# Designing a minibinder for a DJ-1/PfpI family protein

The target is a DJ-1/PfpI family protein from Eubacteriales, possibly a single domain of it.

Target sequence: MAMFYLFLADGFEETEALAPLDMMRRAKIEVKTVGVTGEVVTGSHGVPVKADLKPEEISYNDIDGVVLPGGMPGTINLIKSDAVAKATTYCFENNKITAAICAAPSVLGNLGILKGKKATCFPGFEKELEGATYTAAPVEVDGNVITGKGAGCAILFGKAIVEKVLSAEAANKVCGDMQCP

The starting design is a 63-residue minibinder: GVQAEFERIMGLFDEAARLPDPGEKRKLHIHALELLVSFVAKNKVTDDRYDRMLAAHEAVLRS

The two are predicted to dock like this:
Amino acid sequence: MAMFYLFLADGFEETEALAPLDMMRRAKIEVKTVGVTGEVVTGSHGVPVKADLKPEEISYNDIDGVVLPGGMPGTINLIKSDAVAKATTYCFENNKITAAICAAPSVLGNLGILKGKKATCFPGFEKELEGATYTAAPVEVDGNVITGKGAGCAILFGKAIVEKVLSAEAANKVCGDMQCP
Amino acid sequence: GVQAEFERIMGLFDEAARLPDPGEKRKLHIHALELLVSFVAKNKVTDDRYDRMLAAHEAVLRS
């Protein structure tokens, strides 16, 4: 059974987490939120979200991808998490999806995943993308690595994930149903 | 060392908080945050220095 984990940590960017989560679920992609800092995770703009899972409940044998929202201190809390590092490294090593947006591509860079890849991130964090070609694009897809620039690109980021997992047709249907421009 | 790097990052947050120009404030604030991310990636910090840097970040937001 395919499974995606979207990691939530205190200080996460609400738009960057919830937009791709919503879109993936509309597309019927199995995705669970993992509360890195607790059962209820409060975003950087004060929105509390109850996570689906504790980090201990991740099944590492069948991960198809990870989704890493940005935000501050959300990104820092992701960097500090052993569960995030383990799940993300598993995905990279097994040709599964690693998706990160805003400052969170720094997590991928720190793990060496972006070497030789085209990638984007929030302006000012480019040095964290060790070995990448920084494109400044709203969204960048290079193989199984998907990166997004920031909160204003969260819907495009979610669309890219749905397209990669399923198809362009599925992604366009989700966007049509949501009234994407 | 770790202490010197911490003091540098704190100084950048403090300077950003004092800058009157919104554009220069934002630019320096983002730079300080990028350095904080790099610091966390390189160091195991088990004391209050993290909390102090996060508080400094929040002080910039309120300024």

The site on the target includes a loop carrying M72 and P73, a helix running through I76, I79 and K80, and a stretch from F122 to the charged pair K127 and E128. The binder faces it with helices 2 and 3.

All structures and outcomes here come from computation rather than experiment. Each design is built on, and compared with, the best one so far, called the baseline.

1. Could V37->Q boost the binder's affinity for the target? No, predicted binding falls sharply. V37, on helix 2, sits against the target's M72, F125 and E128, whereas the glutamine design cannot be placed reliably. A polar amide probably suits this largely greasy spot poorly.

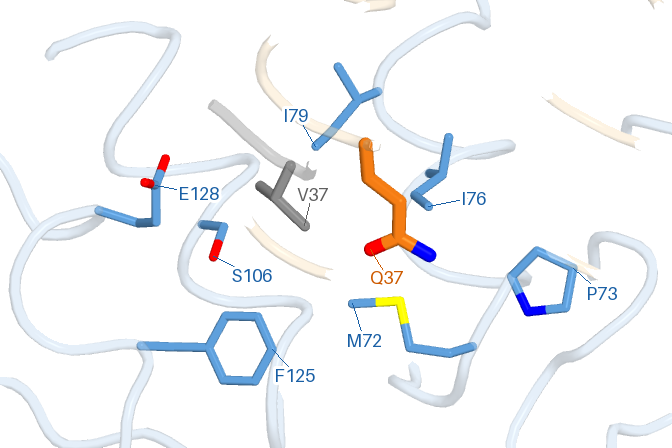
V37->Q laid onto the earlier design's pose, with the old side chain gray, the new one orange and target residues, including M72, F125 and E128, blue. Throughout, dashed lines are the polar contacts of just the one model drawn; a bond that most other predictions lack is treated as absent in the text.

2. Would combining I30->Y, V37->L, S38->N and H57->V give a better binder? No, it is predicted to give a much worse one. In the baseline, I30 and V37 rest on the target, while S38 on helix 2 and H57 on helix 3 only graze it. The new design has no dependable binding arrangement, and no single substitution can be blamed.

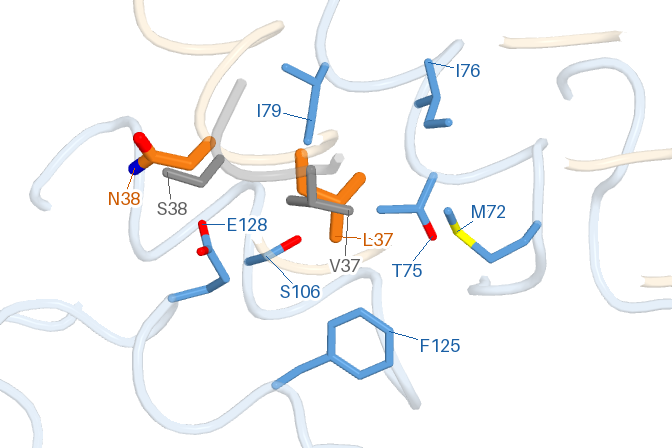
V37->L and S38->N near target residues M72, I76, F125 and E128.

3. Is the binder better, worse or equivalent with E34->R? It is predicted to be better. E34, on helix 2, lies against the target's F125 but puts a negative charge beside its E128. Arginine keeps the packing and replaces that likely repulsion with a salt bridge, which apparently outweighs being near the target's positive K127. This design becomes the baseline.

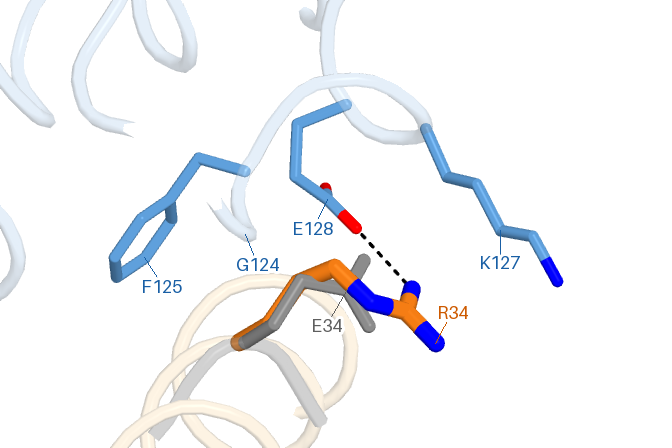
E34->R beside target residues F125, K127 and E128.

4. Does R34->Q make the binder less sticky toward the target? No, it is modelled as about equally sticky. Glutamine still touches the target's F125 and trades the salt bridge for a hydrogen bond to E128, with no charge to oppose K127. A neutral polar partner thus seems sufficient, though the baseline keeps R34.

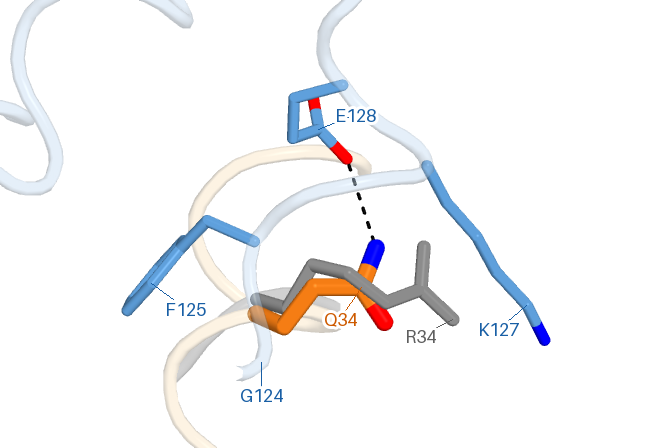
R34->Q beside target residues F125, K127 and E128.

5. Could L36->F strengthen binding? No, predicted binding stays about level. Both side chains reach from helix 2 to the target's I76, and the larger ring finds no new partner. L36 stays.

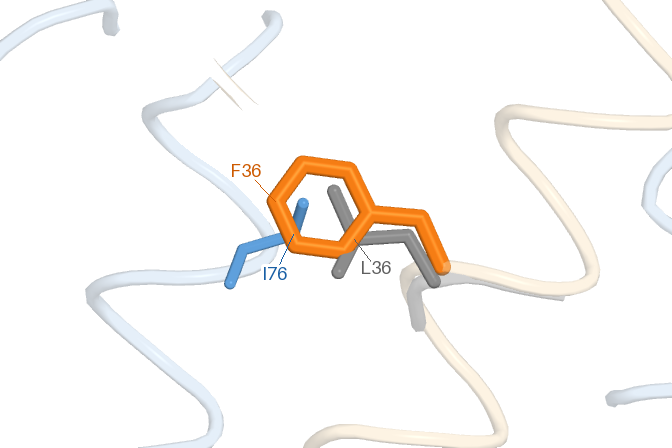
L36->F next to the target's I76.

6. Would I30->E improve on the baseline? No, the prediction is a far worse binder. I30, on helix 2, rests on the target's G124 in this baseline, while glutamate makes no lasting contact. Glycine has no side chain to pair with a charge, so a nonpolar surface probably fits better against it.

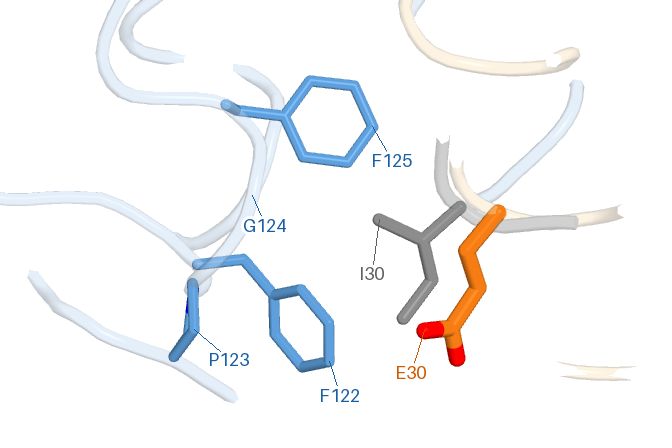
I30->E by the target loop from F122 to F125.

7. How does R34->L compare: better, worse or equivalent? The computed binding is worse. Leucine still lies against the target's F125 and E128 but can form neither a salt bridge nor a side-chain hydrogen bond. Packing alone appears to be insufficient here.

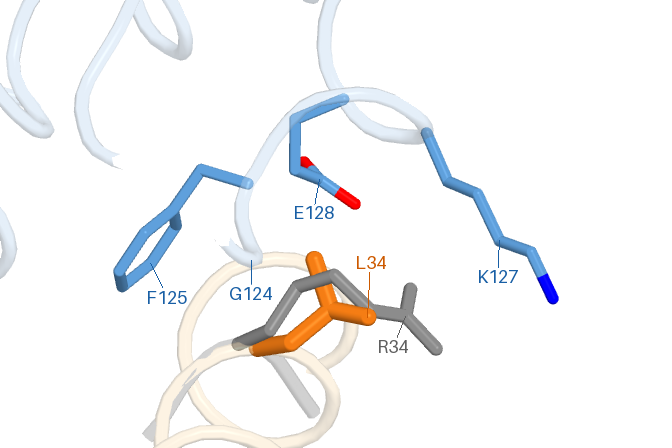
R34->L beside target residues F125, K127 and E128.

8. With L33->F, does the binder lose some grip? Yes, its predicted hold weakens. L33, on helix 2, contacts the target's M72. Phenylalanine also reaches P73, I76 and F125, and the binder's H57 settles onto M72. Touching more of the target does not help, perhaps because the ring is too bulky to sit comfortably.

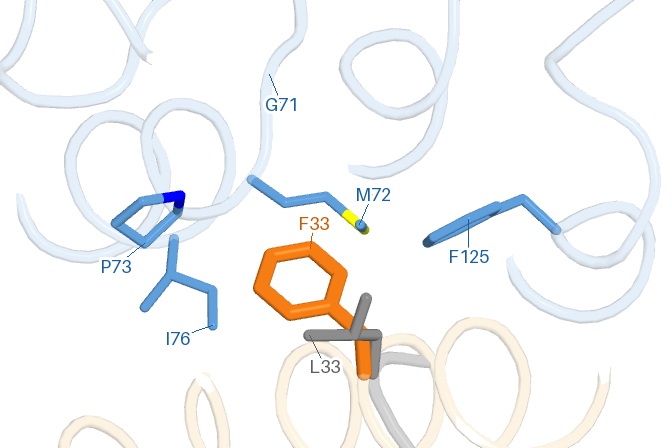
L33->F among target residues M72, P73, I76 and F125.

9. Could L33->Y raise affinity? No, predicted affinity drops steeply. Tyrosine packs much as phenylalanine does and adds a hydrogen bond to the backbone of the target's G71. The binder's H57 again meets M72, but its V37 loses the target's E128. This still larger ring may push the helix out of its preferred position.

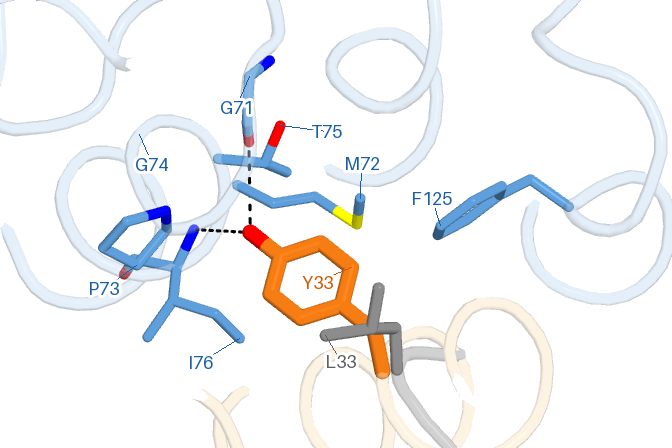
L33->Y among target residues G71, M72, P73, I76 and F125.

10. Would L33->I, R34->N, V37->L and V40->M together make a better binder? No, a far worse one is predicted. In the baseline, these helix 2 positions cover the target's M72, I76, I79 and K80 and supply the salt bridge to E128. With all of them changed, no trustworthy complex emerges, and their separate effects remain unknown.

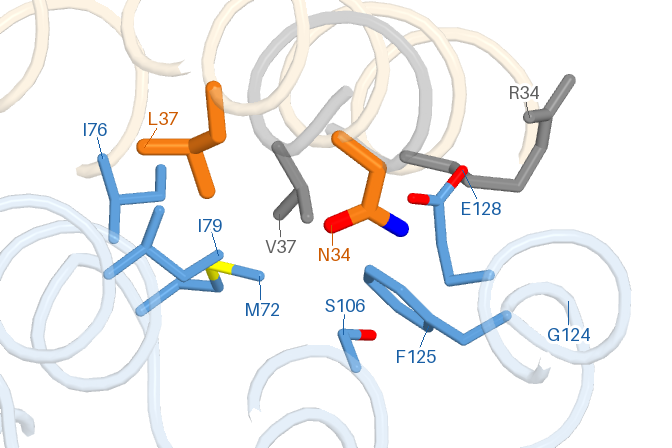
R34->N and V37->L laid onto the earlier design's pose, near target residues I76, I79, F125 and E128.

11. Is R34->K better, worse or equivalent? It is much worse in the prediction. Lysine keeps the positive charge and the packing against the target's F125 and E128, yet forms no salt bridge. The reach and hydrogen-bonding geometry of arginine may matter more than charge alone. The contacts do not explain why lysine fares worse than leucine.

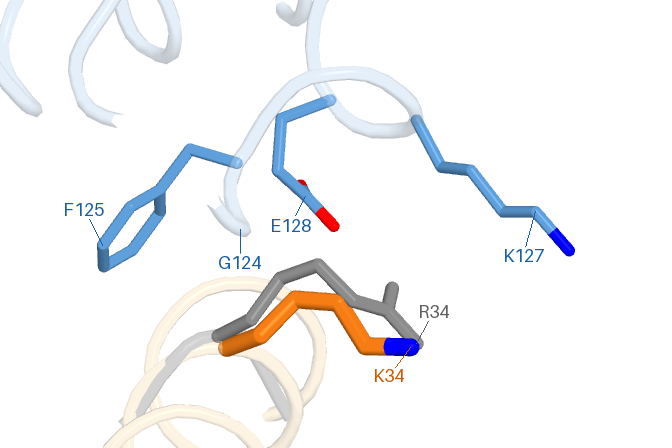
R34->K beside target residues F125, K127 and E128.

12. Does I30->Y leave the binder less sticky? No, predicted binding is about the same. Tyrosine leans on the target's F122 instead of G124. Elsewhere, the binder's V40 gains the target's I79 and its H57 gains M72, while its Y50 exchanges I76 and K80 for N77. These shifts may roughly cancel, and I30 stays.

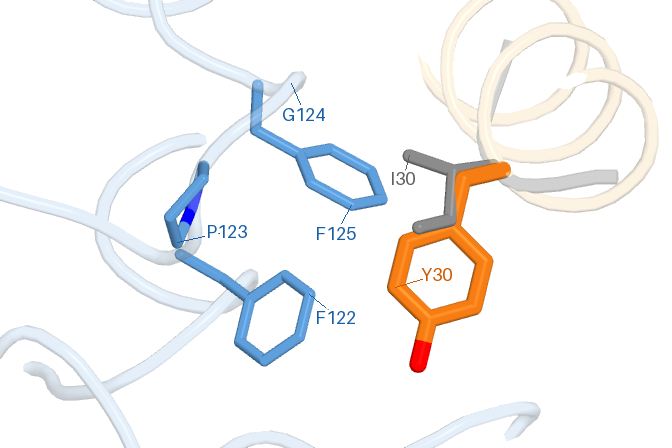
I30->Y by the target loop from F122 to F125.

13. Could H57->Y boost binding? Yes, it is predicted to. H57, on helix 3, only brushes the target's M72. Tyrosine lies against M72 and P73 and hydrogen-bonds to the M72 backbone, and methionine and proline are generally good partners for an aromatic ring. The binder's V40, V45 and Y50 also pick up the target's I79, K80 and N77, respectively, though Y50 leaves I76. The baseline now carries R34 and Y57.

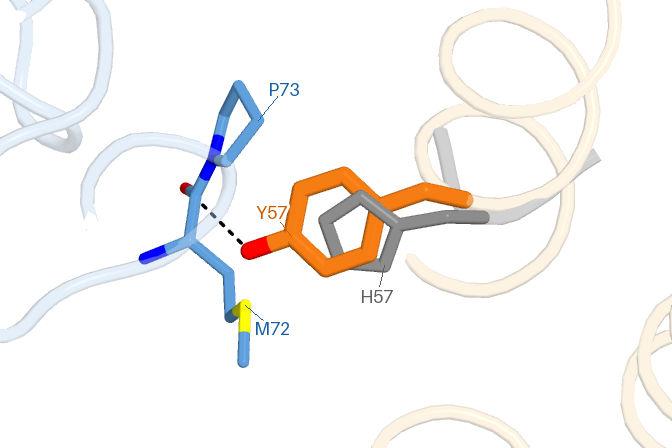
H57->Y next to target residues M72 and P73.

14. Would L36->F give a better binder on this baseline? No, it is computed to be far worse. Position 36 still meets the target's I76, and the binder's L33 and Y50 gain F125 and I76. However, its V37, V40 and V45 lose the target's E128, I79 and K80, respectively. The same substitution is neutral in design 5, so its effect seems to depend on the surrounding residues.

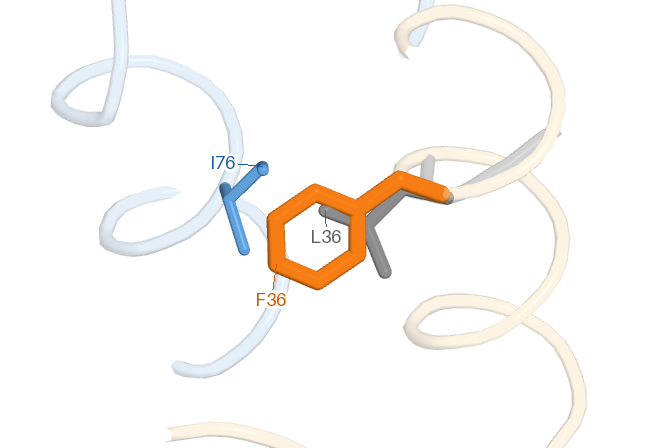
L36->F with the target's I76.

15. Does R34->E come out better, worse or equivalent? Predicted binding is far worse. Restoring the original glutamate removes the partner for the target's E128, and the binder no longer finds a convincing placement. Repulsion between the two acids is a plausible cause.

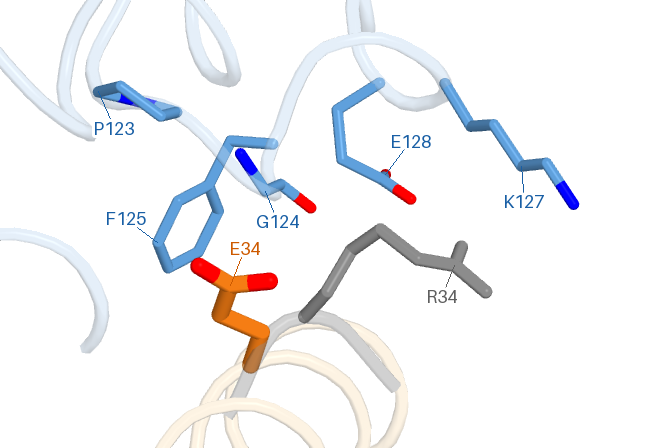
R34->E laid onto the earlier design's pose, near target residues F125, K127 and E128.

16. Does S38->A loosen the binder's hold? No, the modelled hold is about equal. Serine and alanine both just skim the target's E128, suggesting that the hydroxyl contributes little. The binder's L33 gains the target's F125 while its V37 loses I76. S38 stays.

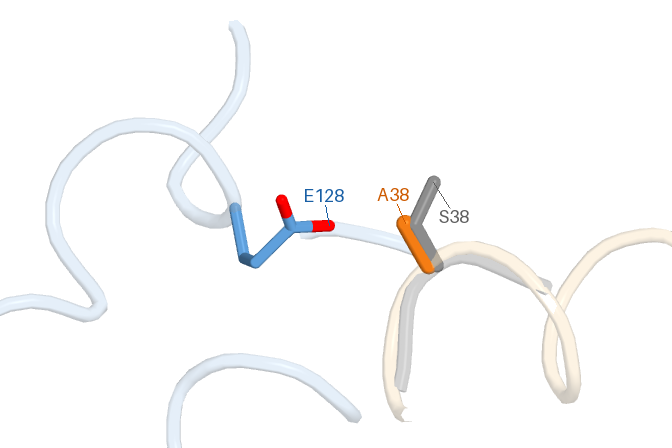
S38->A near the target's E128.

17. Could L36->F, M53->F, Y57->F and L61->K together increase affinity? Yes, predicted binding improves, and all four are kept. F36 stays on the target's I76. On helix 3, F53 retains methionine's contact with I76 and adds P73, while F57 covers M72 and P73 without tyrosine's hydrogen bond. K61 grazes the target's S44, where leucine has no stable contact. The binder's Y50 regains I76, and both it and V45 let go of the target's K80. The phenylalanines may fit this hydrophobic patch well as a group, but no substitution can be credited alone.

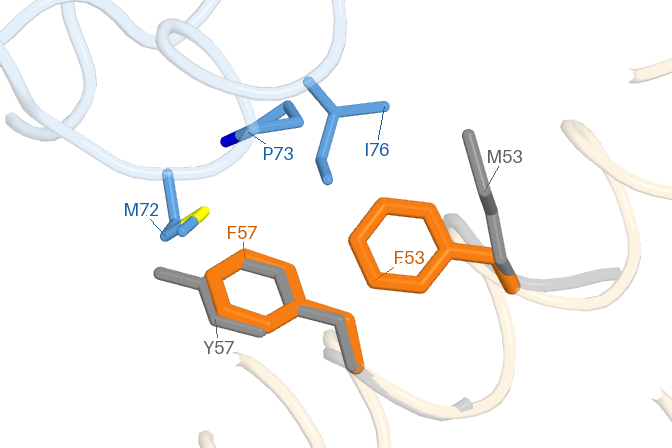
Y57->F and M53->F with target residues M72, P73 and I76.

Design 17 is the best overall. It carries E34->R, L36->F, M53->F, H57->F and L61->K, has a confidently modelled interface, and is predicted to bind far better than the starting design.

Final sequence: GVQAEFERIMGLFDEAARLPDPGEKRKLHIHALRLFVSFVAKNKVTDDRYDRFLAAFEAVKRS

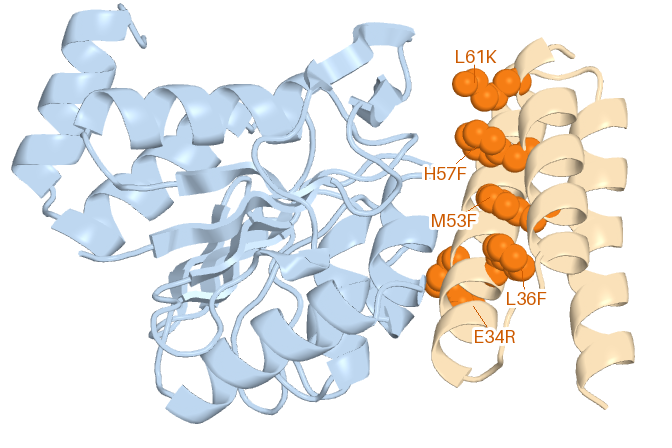
The whole final complex, with the target pale blue, the binder pale orange and side chains that differ from the start as orange spheres.

For this target, the predictions favor a hydrophobic face with a well-placed polar partner for the target's E128. Binder position 34 supplies that partner, through arginine or, about equally, glutamine. Around it on helix 2, the favored design keeps modest aliphatic side chains: L33 against the target's M72 and F125, and V37 and V40 against I76 and I79. Position 30 accepts isoleucine or tyrosine, and position 38 serine or alanine.

On helix 3, the predictions favor aromatic rings over the target's M72, P73 and I76. Tyrosine at 57 helps by itself, while phenylalanines at 53 and 57 are supported only as part of a combination. The binder's A41, Y50 and L54 complete the interface, with Y50 hydrogen-bonding to the target's N77, but alternatives there are untested.

The predictions argue against glutamate at 30, aromatic rings at 33, glutamate, leucine or lysine at 34, and glutamine at 37. Phenylalanine at 36 needs care: depending on the rest of the binder, it is neutral, very costly or part of an improvement.